The target is a fluoroacetyl-CoA-specific thioesterase-like domain-containing protein from Tritrichomonadida.

Target sequence, possibly a single domain: MNDVAKSENNFKNVIILNFRIFFYRFRTRMQDSIGKAIMKVSNRDLAPVMKTGIVNVLSTAKLSALMEQASCSALETACFISGQTSVAATMKLHHRRPSPIGANVTAIARVTDIDKDGIHFEIEAFDESGLIGTALHTRVFVNKDLFERKCYDSARLAQLIE

Starting minibinder sequence: MPKRRKLTPEELDQAGDDLQAELEQIVDEHLANPNRGSPEAQEKFAEGQNRVLQQGAAAIEQSMQ

Predicted structure:
């Protein structure tokens, strides 16, 4: 077997191995399909500093970001080994209670369904006072490099970049 | 309404085998393409891989109903 054929066999074998790892590990992950993210509210997270309002409490935009992090954690296992990732598509967020600077906020995301349109989550967030928010969220599997390239190719055609 | 009946373990195994075979064909076709360095070929290759992963995740979810 020459060096080109050996290199191509290695390339193929890595891709197939990554699929096998994904397929078997995703089974185990999906049975408990839960992800978690934690933050402590700091000055940079407050609505005035985020420019999302004037009340000195945790910005809803920052809570939304934490909820996405929890959702990514639910998908964390083997699916990112092959250059695949997920991107957010929708978020319907109900921010029910304010959190002050210094609060510890936990988001917990649960996968509720996976279909041809994407991955669906129910998310709850808590601070020391209890439940502070809920969300319905969807993400879509993409190849990272393809997704970025399509974005930058479109921007080049629109003359936003060189 | 979509039909979401639960896959049996045998059906899940078959879905995994079918998807692996599809991925093998996608890789073989890509490697056989003399223009595989082109942006278009790389996009098609990545899209095929994404489709296989998405279908795999969907099959696993369906087996857990």
């Amino acid at each position: 077997m020459n060096d080109v054929a050996k290199s191509e066999n290695n390339f193929k074998n890595v891709i197939i191995l990554n699929f096998r790892i994904f397929f078997y590990r995703f089974r185990t992950r999906m049975q408990d399909s839960i992800g978690k993210a934690i933050m402590k509210v700091s000055n940079r997270d407050l609505a005035p500093v985020m420019k999302t309002g004037i009340v000195n409490v945790l910005s809803t935009a920052k809570l939304s970001a934490l909820m996405e992090q929890a959702s990514c954690s639910a998908l964390e296992t083997a699916c990112f080994i092959s250059g695949q990732t997920s991107v957010a598509a929708t978020m319907k967020l109900h921010h029910r209670r304010p959190s002050p600077i210094g609060a510890n906020v936990t988001a917990i995301a649960r996968v509720t369904d996976i279909d041809k349109d994407g991955i669906h989550f129910e998310i709850e967030a808590f601070d020391e006072s209890g439940l502070i928010g809920t969300a319905l969220h969807t993400r879509v599997f993409v190849n990272k490099d393809l997704f970025e390239r399509k974005c930058y190719d479109s921007a080049r055609l629109a003359q936003l970049i060189e | 309404m979509p039909k979401r009946r639960k896959l049996t373990p045998e059906e899940l195994d078959q879905a995994g085998d079918d998807l692996q075979a599809e991925l093998e064909q996608i890789v073989d076709e890509h490697l056989a393409n003399p223009n595989r360095g082109s942006p278009e070929a790389q996009e098609k290759f990545a899209e095929g891989q994404n489709r296989v992963l998405q279908q795999g995740a969907a099959a696993i979810e369906q087996s857990m109903q």

All structures and binding effects described here are computed predictions that await experimental testing.

Should the binder carry isoleucine 60 to glutamate, its affinity is predicted to fall below that of the starting design, which serves as the reference. Ile60, in helix 2, rests against target Phe23, Phe26, Arg27 and Met30, whereas the variant cannot be placed reliably. Burying a carboxylate in this largely nonpolar patch is probably costly, and the mutation is dropped.

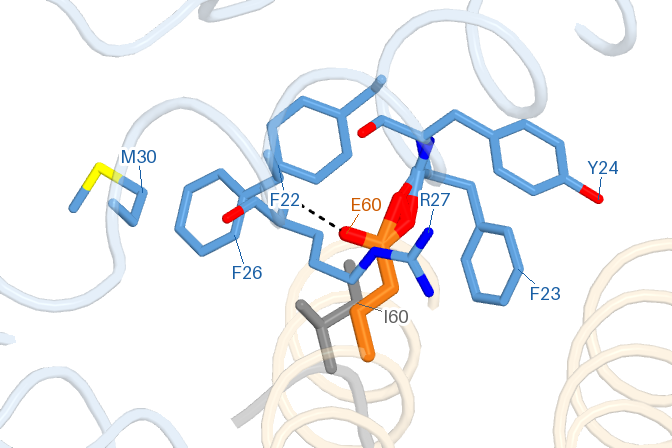
Isoleucine 60 to glutamate, with the old side chain in gray, the new one in orange, and target Phe22, Phe23, Tyr24, Phe26, Arg27 and Met30 in blue. Each close-up shows one of several predicted models, with close polar atoms joined by dashes; the text counts only contacts that most of the models share.

As modelled, valine 27 to tryptophan is a loss for binding. Val27, in helix 1, fits against target Phe11, Lys12 and Ile15; with tryptophan, no dependable binding mode emerges. The indole may be too large for this space, and valine stays.

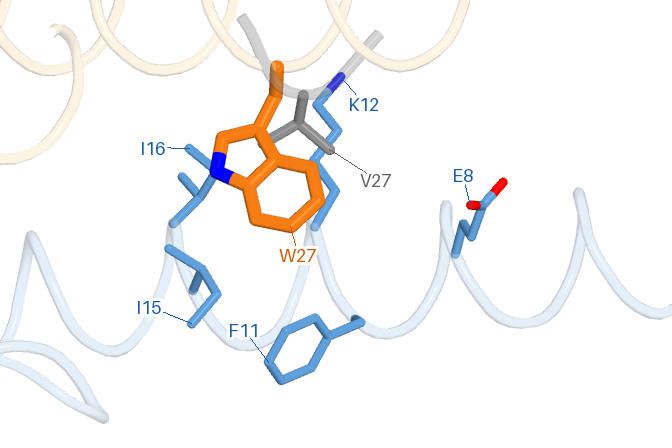
Valine 27 to tryptophan, with target Glu8, Phe11, Lys12, Ile15 and Ile16.

Predicted binding after valine 27 to asparagine and alanine 46 to methionine is reduced. Ala46, in helix 2, touches target Leu146 in the reference, but the variant's placement is uncertain. A polar amide may suit target Phe11 and Ile15 less well than valine does, although the longer methionine could also be responsible. Neither mutation is kept.

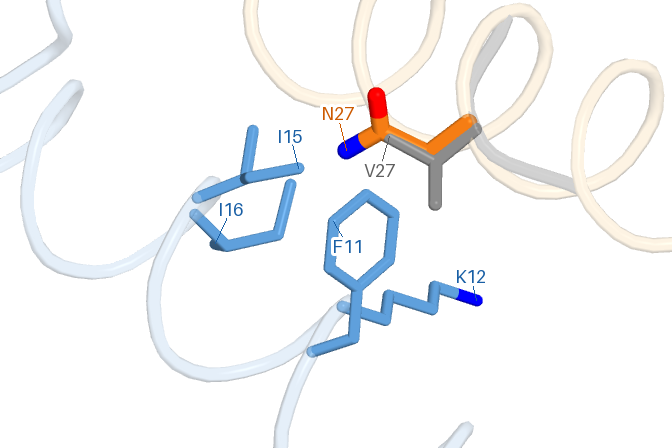
Valine 27 to asparagine, superposed on the reference pose, with target Phe11, Lys12, Ile15 and Ile16.

The glutamate 43 to lysine variant shows essentially unchanged predicted binding. Glu43, in helix 2, only grazes target Leu146, and lysine finds no lasting partner, which may explain why the charge reversal is tolerated. Binder Arg4 loses its salt bridge to target Asp113, and binder Gln54 its hydrogen bond to the target Asp115 backbone, without evident cost. The reference stands.

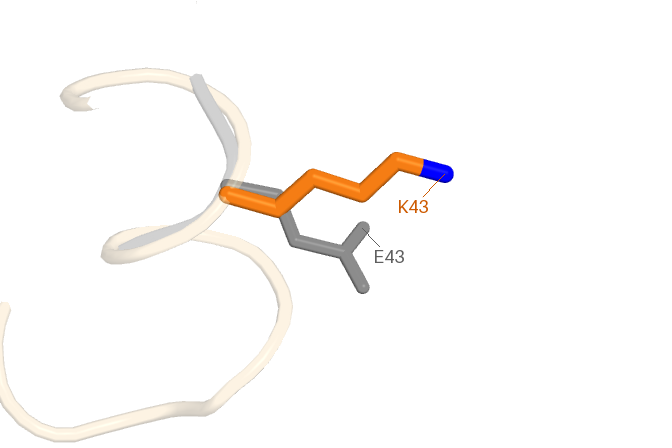
Glutamate 43 to lysine in the variant's pose, with no target residue near enough to draw.

For leucine 53 to tyrosine, the model expects binding to rise. Leu53, in helix 2, contacts target Phe22 and Gln84. Tyr53 lies against target Phe19, Phe22, Asp115 and Lys116 and hydrogen-bonds to the Phe19 backbone. A ring tipped with a hydroxyl plausibly suits this mix of aromatic and polar groups. The binder also shifts, bringing its Ile60 onto target Phe22. This variant becomes the reference.

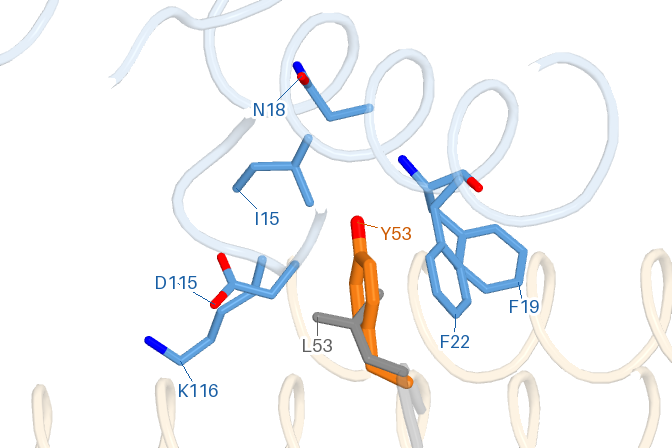
Leucine 53 to tyrosine in the variant's pose, with target Ile15, Asn18, Phe19, Phe22, Asp115 and Lys116.

After glutamine 49 to alanine, the binder is expected to lose affinity relative to the reference. Gln49, in helix 2, has only marginal contact with target Ile15, yet the variant has no well-defined position on the target. The contacts do not explain this result, and glutamine is retained.

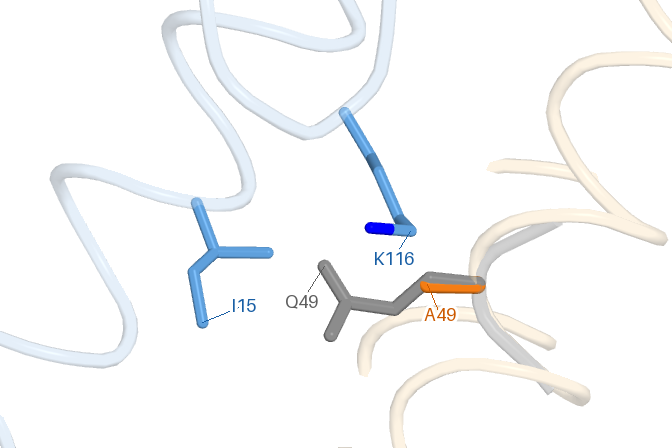
Glutamine 49 to alanine, superposed on the reference pose, with target Ile15 and Lys116.

Should the binder carry tyrosine 53 to aspartate, its predicted affinity falls sharply. No reliable complex is obtained. Aspartate probably cannot reproduce the ring's packing against target Phe19 and Phe22, and when charged it cannot donate a side-chain hydrogen bond as tyrosine can. The binder keeps Tyr53.

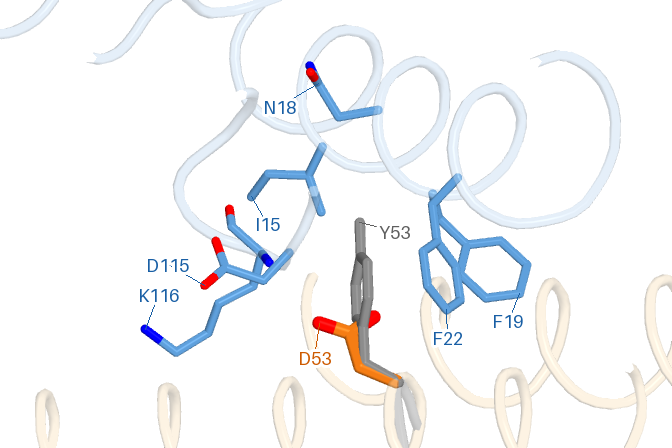
Tyrosine 53 to aspartate, superposed on the reference pose, with target Ile15, Asn18, Phe19, Phe22, Asp115 and Lys116.

As modelled, glycine 16 to serine is a large gain for binding. Gly16, in helix 1, merely skims target Phe19, Phe23 and Tyr24, whereas serine settles against Phe23. The binder repositions, so that its Leu12 meets target Arg27 and its Glu43 meets target Leu146 and Lys150, while its Tyr53 leaves target Asp115. Serine may fill a small gap, and replacing flexible glycine may steady the helix. The mutation joins the reference.

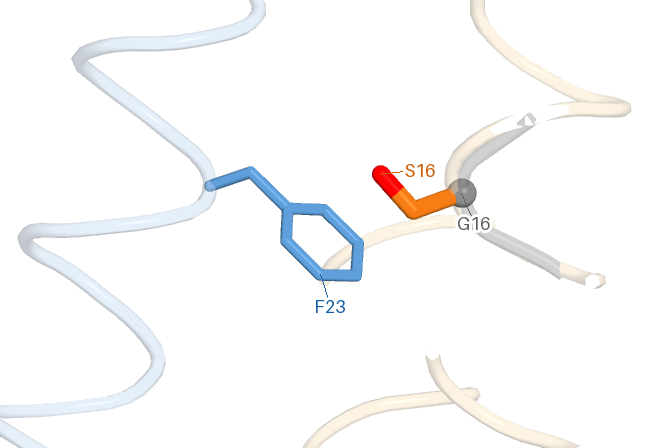
Glycine 16 to serine in the variant's pose, with target Phe23.

Predicted binding after leucine 19 to glutamate is greatly reduced. Both side chains reach from helix 1 to target Phe19, so the likely penalty is stripping water from a charge held against an aromatic ring. New hydrogen bonds from binder Arg4 to the backbones of target Met30 and Val111 do not compensate, and leucine stays.

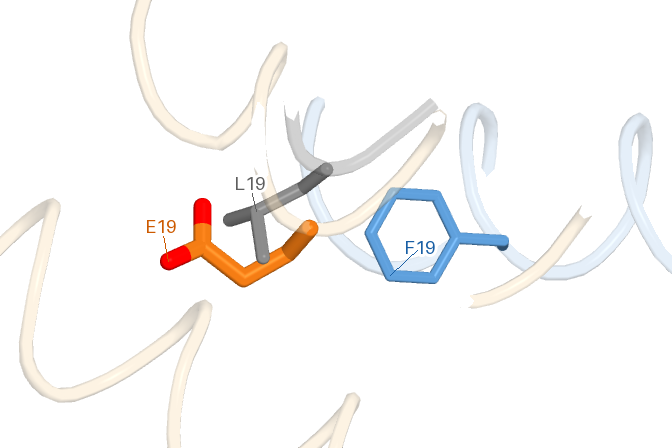
Leucine 19 to glutamate, with target Phe19.

The variant combining arginine 4 to valine and isoleucine 60 to phenylalanine shows much poorer predicted binding. Arg4, in a binder loop, lightly brushes target Ile114, and valine makes no persistent contact. Binder Phe60 retains target Phe26 and Arg27 but gives up Phe23 and Met30, and the binder moves, separating its Glu43 from target Leu146 and Lys150. The rigid ring may fit less well than isoleucine, though the effects cannot be separated. Both mutations are discarded.

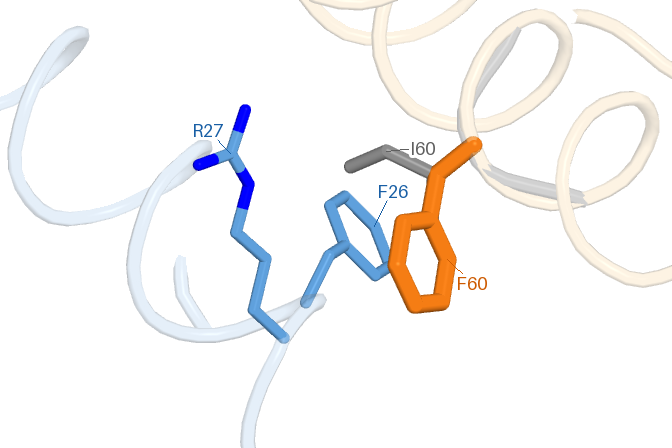
Isoleucine 60 to phenylalanine in the variant's pose, with target Phe26 and Arg27.

For leucine 23 to valine with alanine 57 to lysine, the model expects binding to fall steeply. In helix 1, the shorter Val23 still touches target Ile16 and Phe19 but no longer Ile15. In helix 2, Ala57 sits among target Phe26, Ile114 and Phe141; lysine instead contacts Phe22 and Phe26 and forms a salt bridge with Asp113. Lost nonpolar packing at either position may outweigh the new ion pair. Neither mutation is adopted.

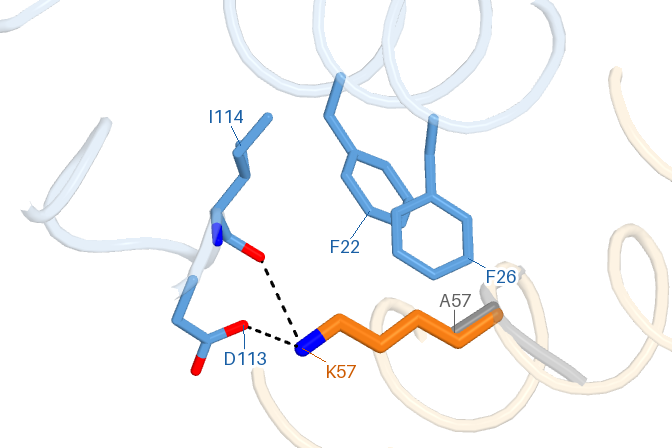
Alanine 57 to lysine in the variant's pose, with target Phe22, Phe26, Asp113 and Ile114.

After leucine 31 to proline and methionine 64 to phenylalanine, the binder is expected to roughly match the reference in affinity. Proline gives up the helix 1 leucine's contacts with target Glu8 and Phe11, although binder Pro34 now meets that ring. In helix 2, Phe64 keeps methionine's contacts with target Arg27 and Gln31 and adds Met30. The changes may offset each other or simply matter little, and the reference is unchanged.

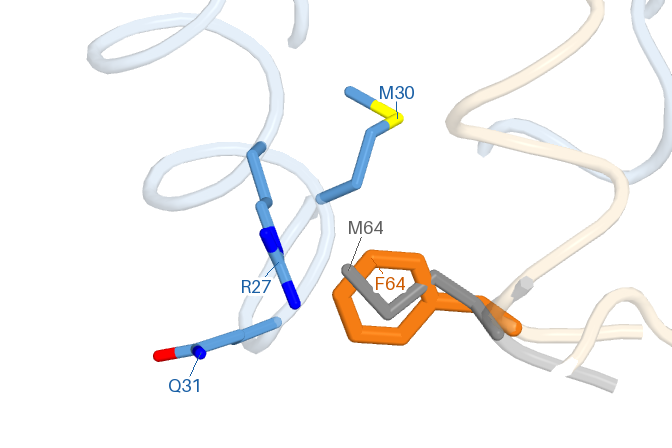
Methionine 64 to phenylalanine, with target Arg27, Met30 and Gln31.

Should the binder carry leucine 19 to valine and glycine 56 to phenylalanine, its computed affinity drops markedly. In the reference, Leu19 leans on target Phe19, and Gly56 in helix 2 just reaches target Phe23. The variant's binding mode is unresolved. Valine may be too short, or the added ring may crowd the interface. Neither mutation is retained.

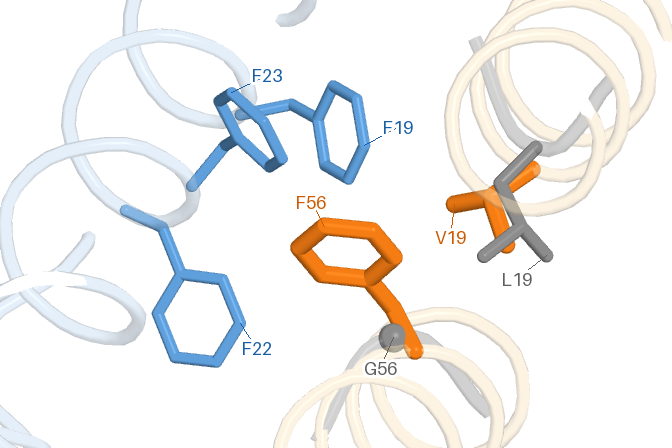
Glycine 56 to phenylalanine and leucine 19 to valine, with target Phe19, Phe22 and Phe23.

As modelled, leucine 12 to isoleucine with aspartate 13 to arginine is a large loss for binding. Both original helix 1 residues engage target Arg27, leucine by packing and aspartate through a salt bridge. Binder Ile12 retains only target Phe23, and binder Arg13 has no stable partner. Replacing an attractive charge with a repulsive one is a plausible cause, but it is not tested alone. The pair is rejected.

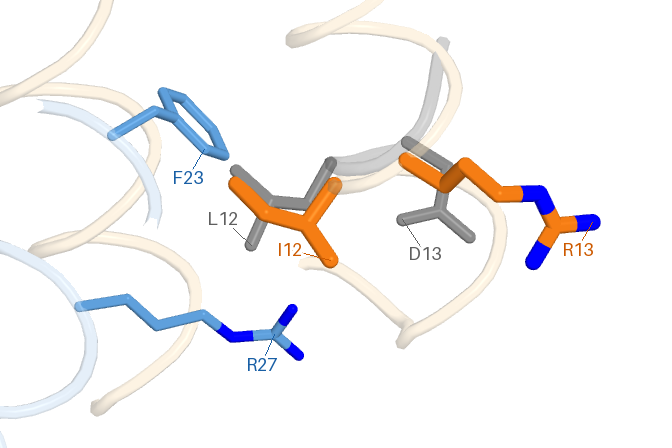
Leucine 12 to isoleucine and aspartate 13 to arginine, with target Phe23 and Arg27.

Predicted binding after asparagine 50 to threonine and glutamine 54 to leucine is improved. In helix 2, Asn50 hydrogen-bonds to the target Phe141 backbone; threonine bonds to target Gln84 instead, keeps contact with Val142 and adds packing against Phe141. Binder Leu54 forgoes glutamine's hydrogen bond to the target Asp115 backbone and lies against Lys116 as well as Phe141. More nonpolar surface around target Phe141 may account for the joint benefit. Both mutations enter the reference.

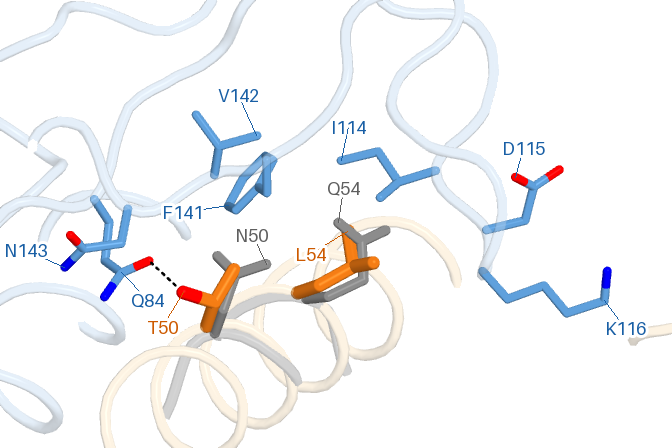
Asparagine 50 to threonine and glutamine 54 to leucine, with target Gln84, Ile114, Asp115, Lys116, Phe141, Val142 and Asn143.

The variant combining leucine 12 to tyrosine and alanine 58 to phenylalanine shows far weaker predicted binding. Binder Tyr12 preserves contact with target Phe23 and Arg27, while position 58 in helix 2 trades target Ile114 for Val111 and Thr112. The binder is displaced, and its Glu43 and Glu47 disengage from target Lys150. Either larger side chain could force this rearrangement, and neither is kept.

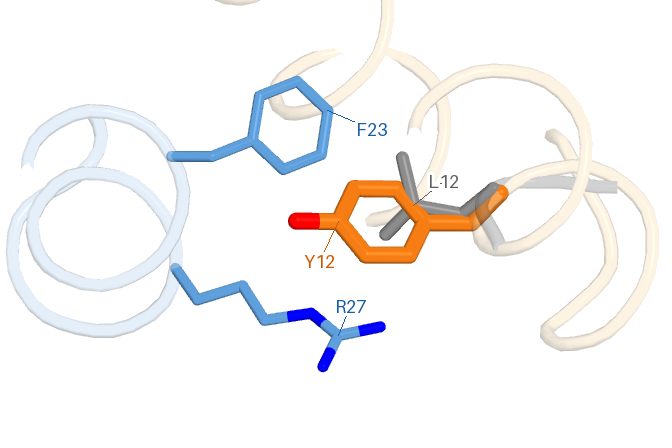
Leucine 12 to tyrosine in the variant's pose, with target Phe23 and Arg27.

For isoleucine 60 to aspartate, the model expects binding to fall substantially. Aspartate holds none of isoleucine's contacts with target Phe23, Phe26, Arg27 and Met30. The salt bridges from binder Arg4 to target Asp113 and from binder Asp13 to target Arg27 also disappear. As with glutamate, an acid seems unsuited to this patch despite the nearby arginine, and isoleucine remains.

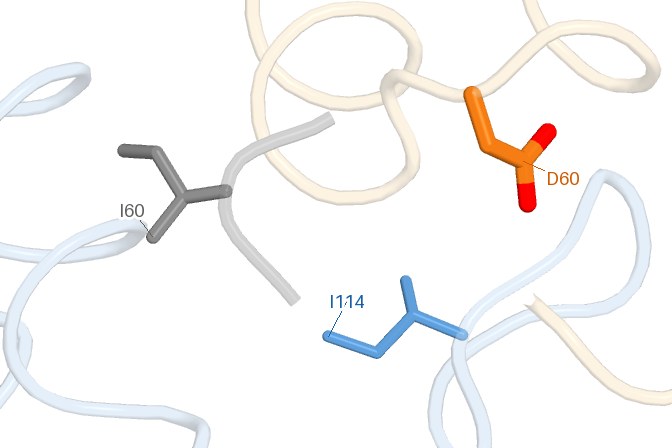
Isoleucine 60 to aspartate, with target Ile114.

After alanine 46 to glutamine and glutamate 61 to phenylalanine, the binder is expected to gain affinity over the reference. In helix 2, Gln46 replaces alanine's packing against target Asn143 and Leu146 with a hydrogen bond to Asn143. Binder Phe61 removes a negative charge beside target Asp113, maintains contact with Asp113 and Ile114, and extends over Val111 and Thr112. Relieved repulsion, broader packing and the hydrogen bond may each contribute. Both mutations are carried forward.

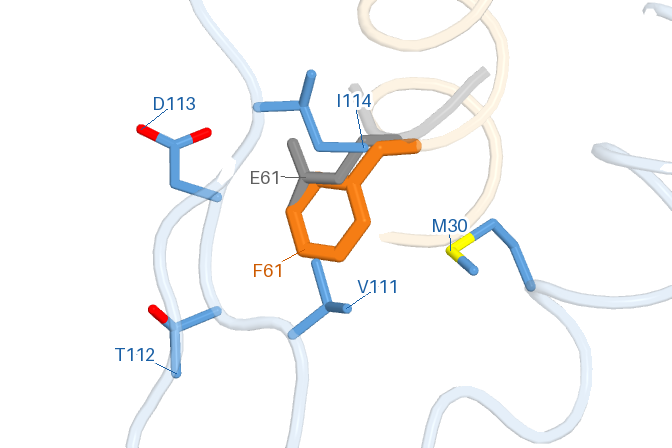
Glutamate 61 to phenylalanine, with target Met30, Val111, Thr112, Asp113 and Ile114.

This last variant is the best design overall, with a confidently modelled interface and far better predicted binding than the start. It has acquired Ser16, Gln46, Thr50, Tyr53, Leu54 and Phe61.

Final binder sequence: MPKRRKLTPEELDQASDDLQAELEQIVDEHLANPNRGSPEAQEKFQEGQTRVYLQGAAAIFQSMQ

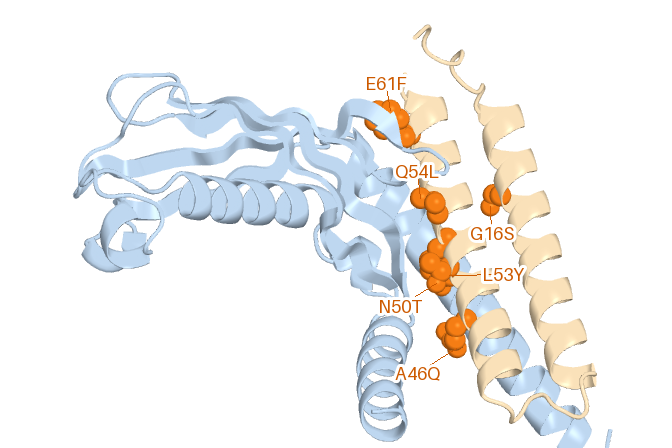
The final complex, with the target in pale blue, the binder in pale orange and side chains that differ from the start as orange spheres.

The predictions favor a binder that covers target Phe11, Ile15, Phe19, Phe22, Phe23 and Phe26 with closely fitting, uncharged side chains. Single mutations support aliphatic residues at binder positions 19, 27 and 60, serine over glycine at 16, and a tyrosine at 53 that both packs and hydrogen-bonds. Glutamine is preferred to alanine at 49 for unclear reasons. Paired mutations suggest, less directly, hydrogen-bonding side chains at binder positions 46 and 50, hydrophobic ones at 54 and 61, leucines at 12 and 23, and an acid at 13 facing target Arg27.

The predictions disfavor acids at binder positions 19, 53 and 60 and a bulky ring at 27. Large residues at 56, 57 and 58, and phenylalanine at 60, are also suspect, although each appears only alongside another mutation. Polar contacts seem most useful when they leave the nonpolar packing intact.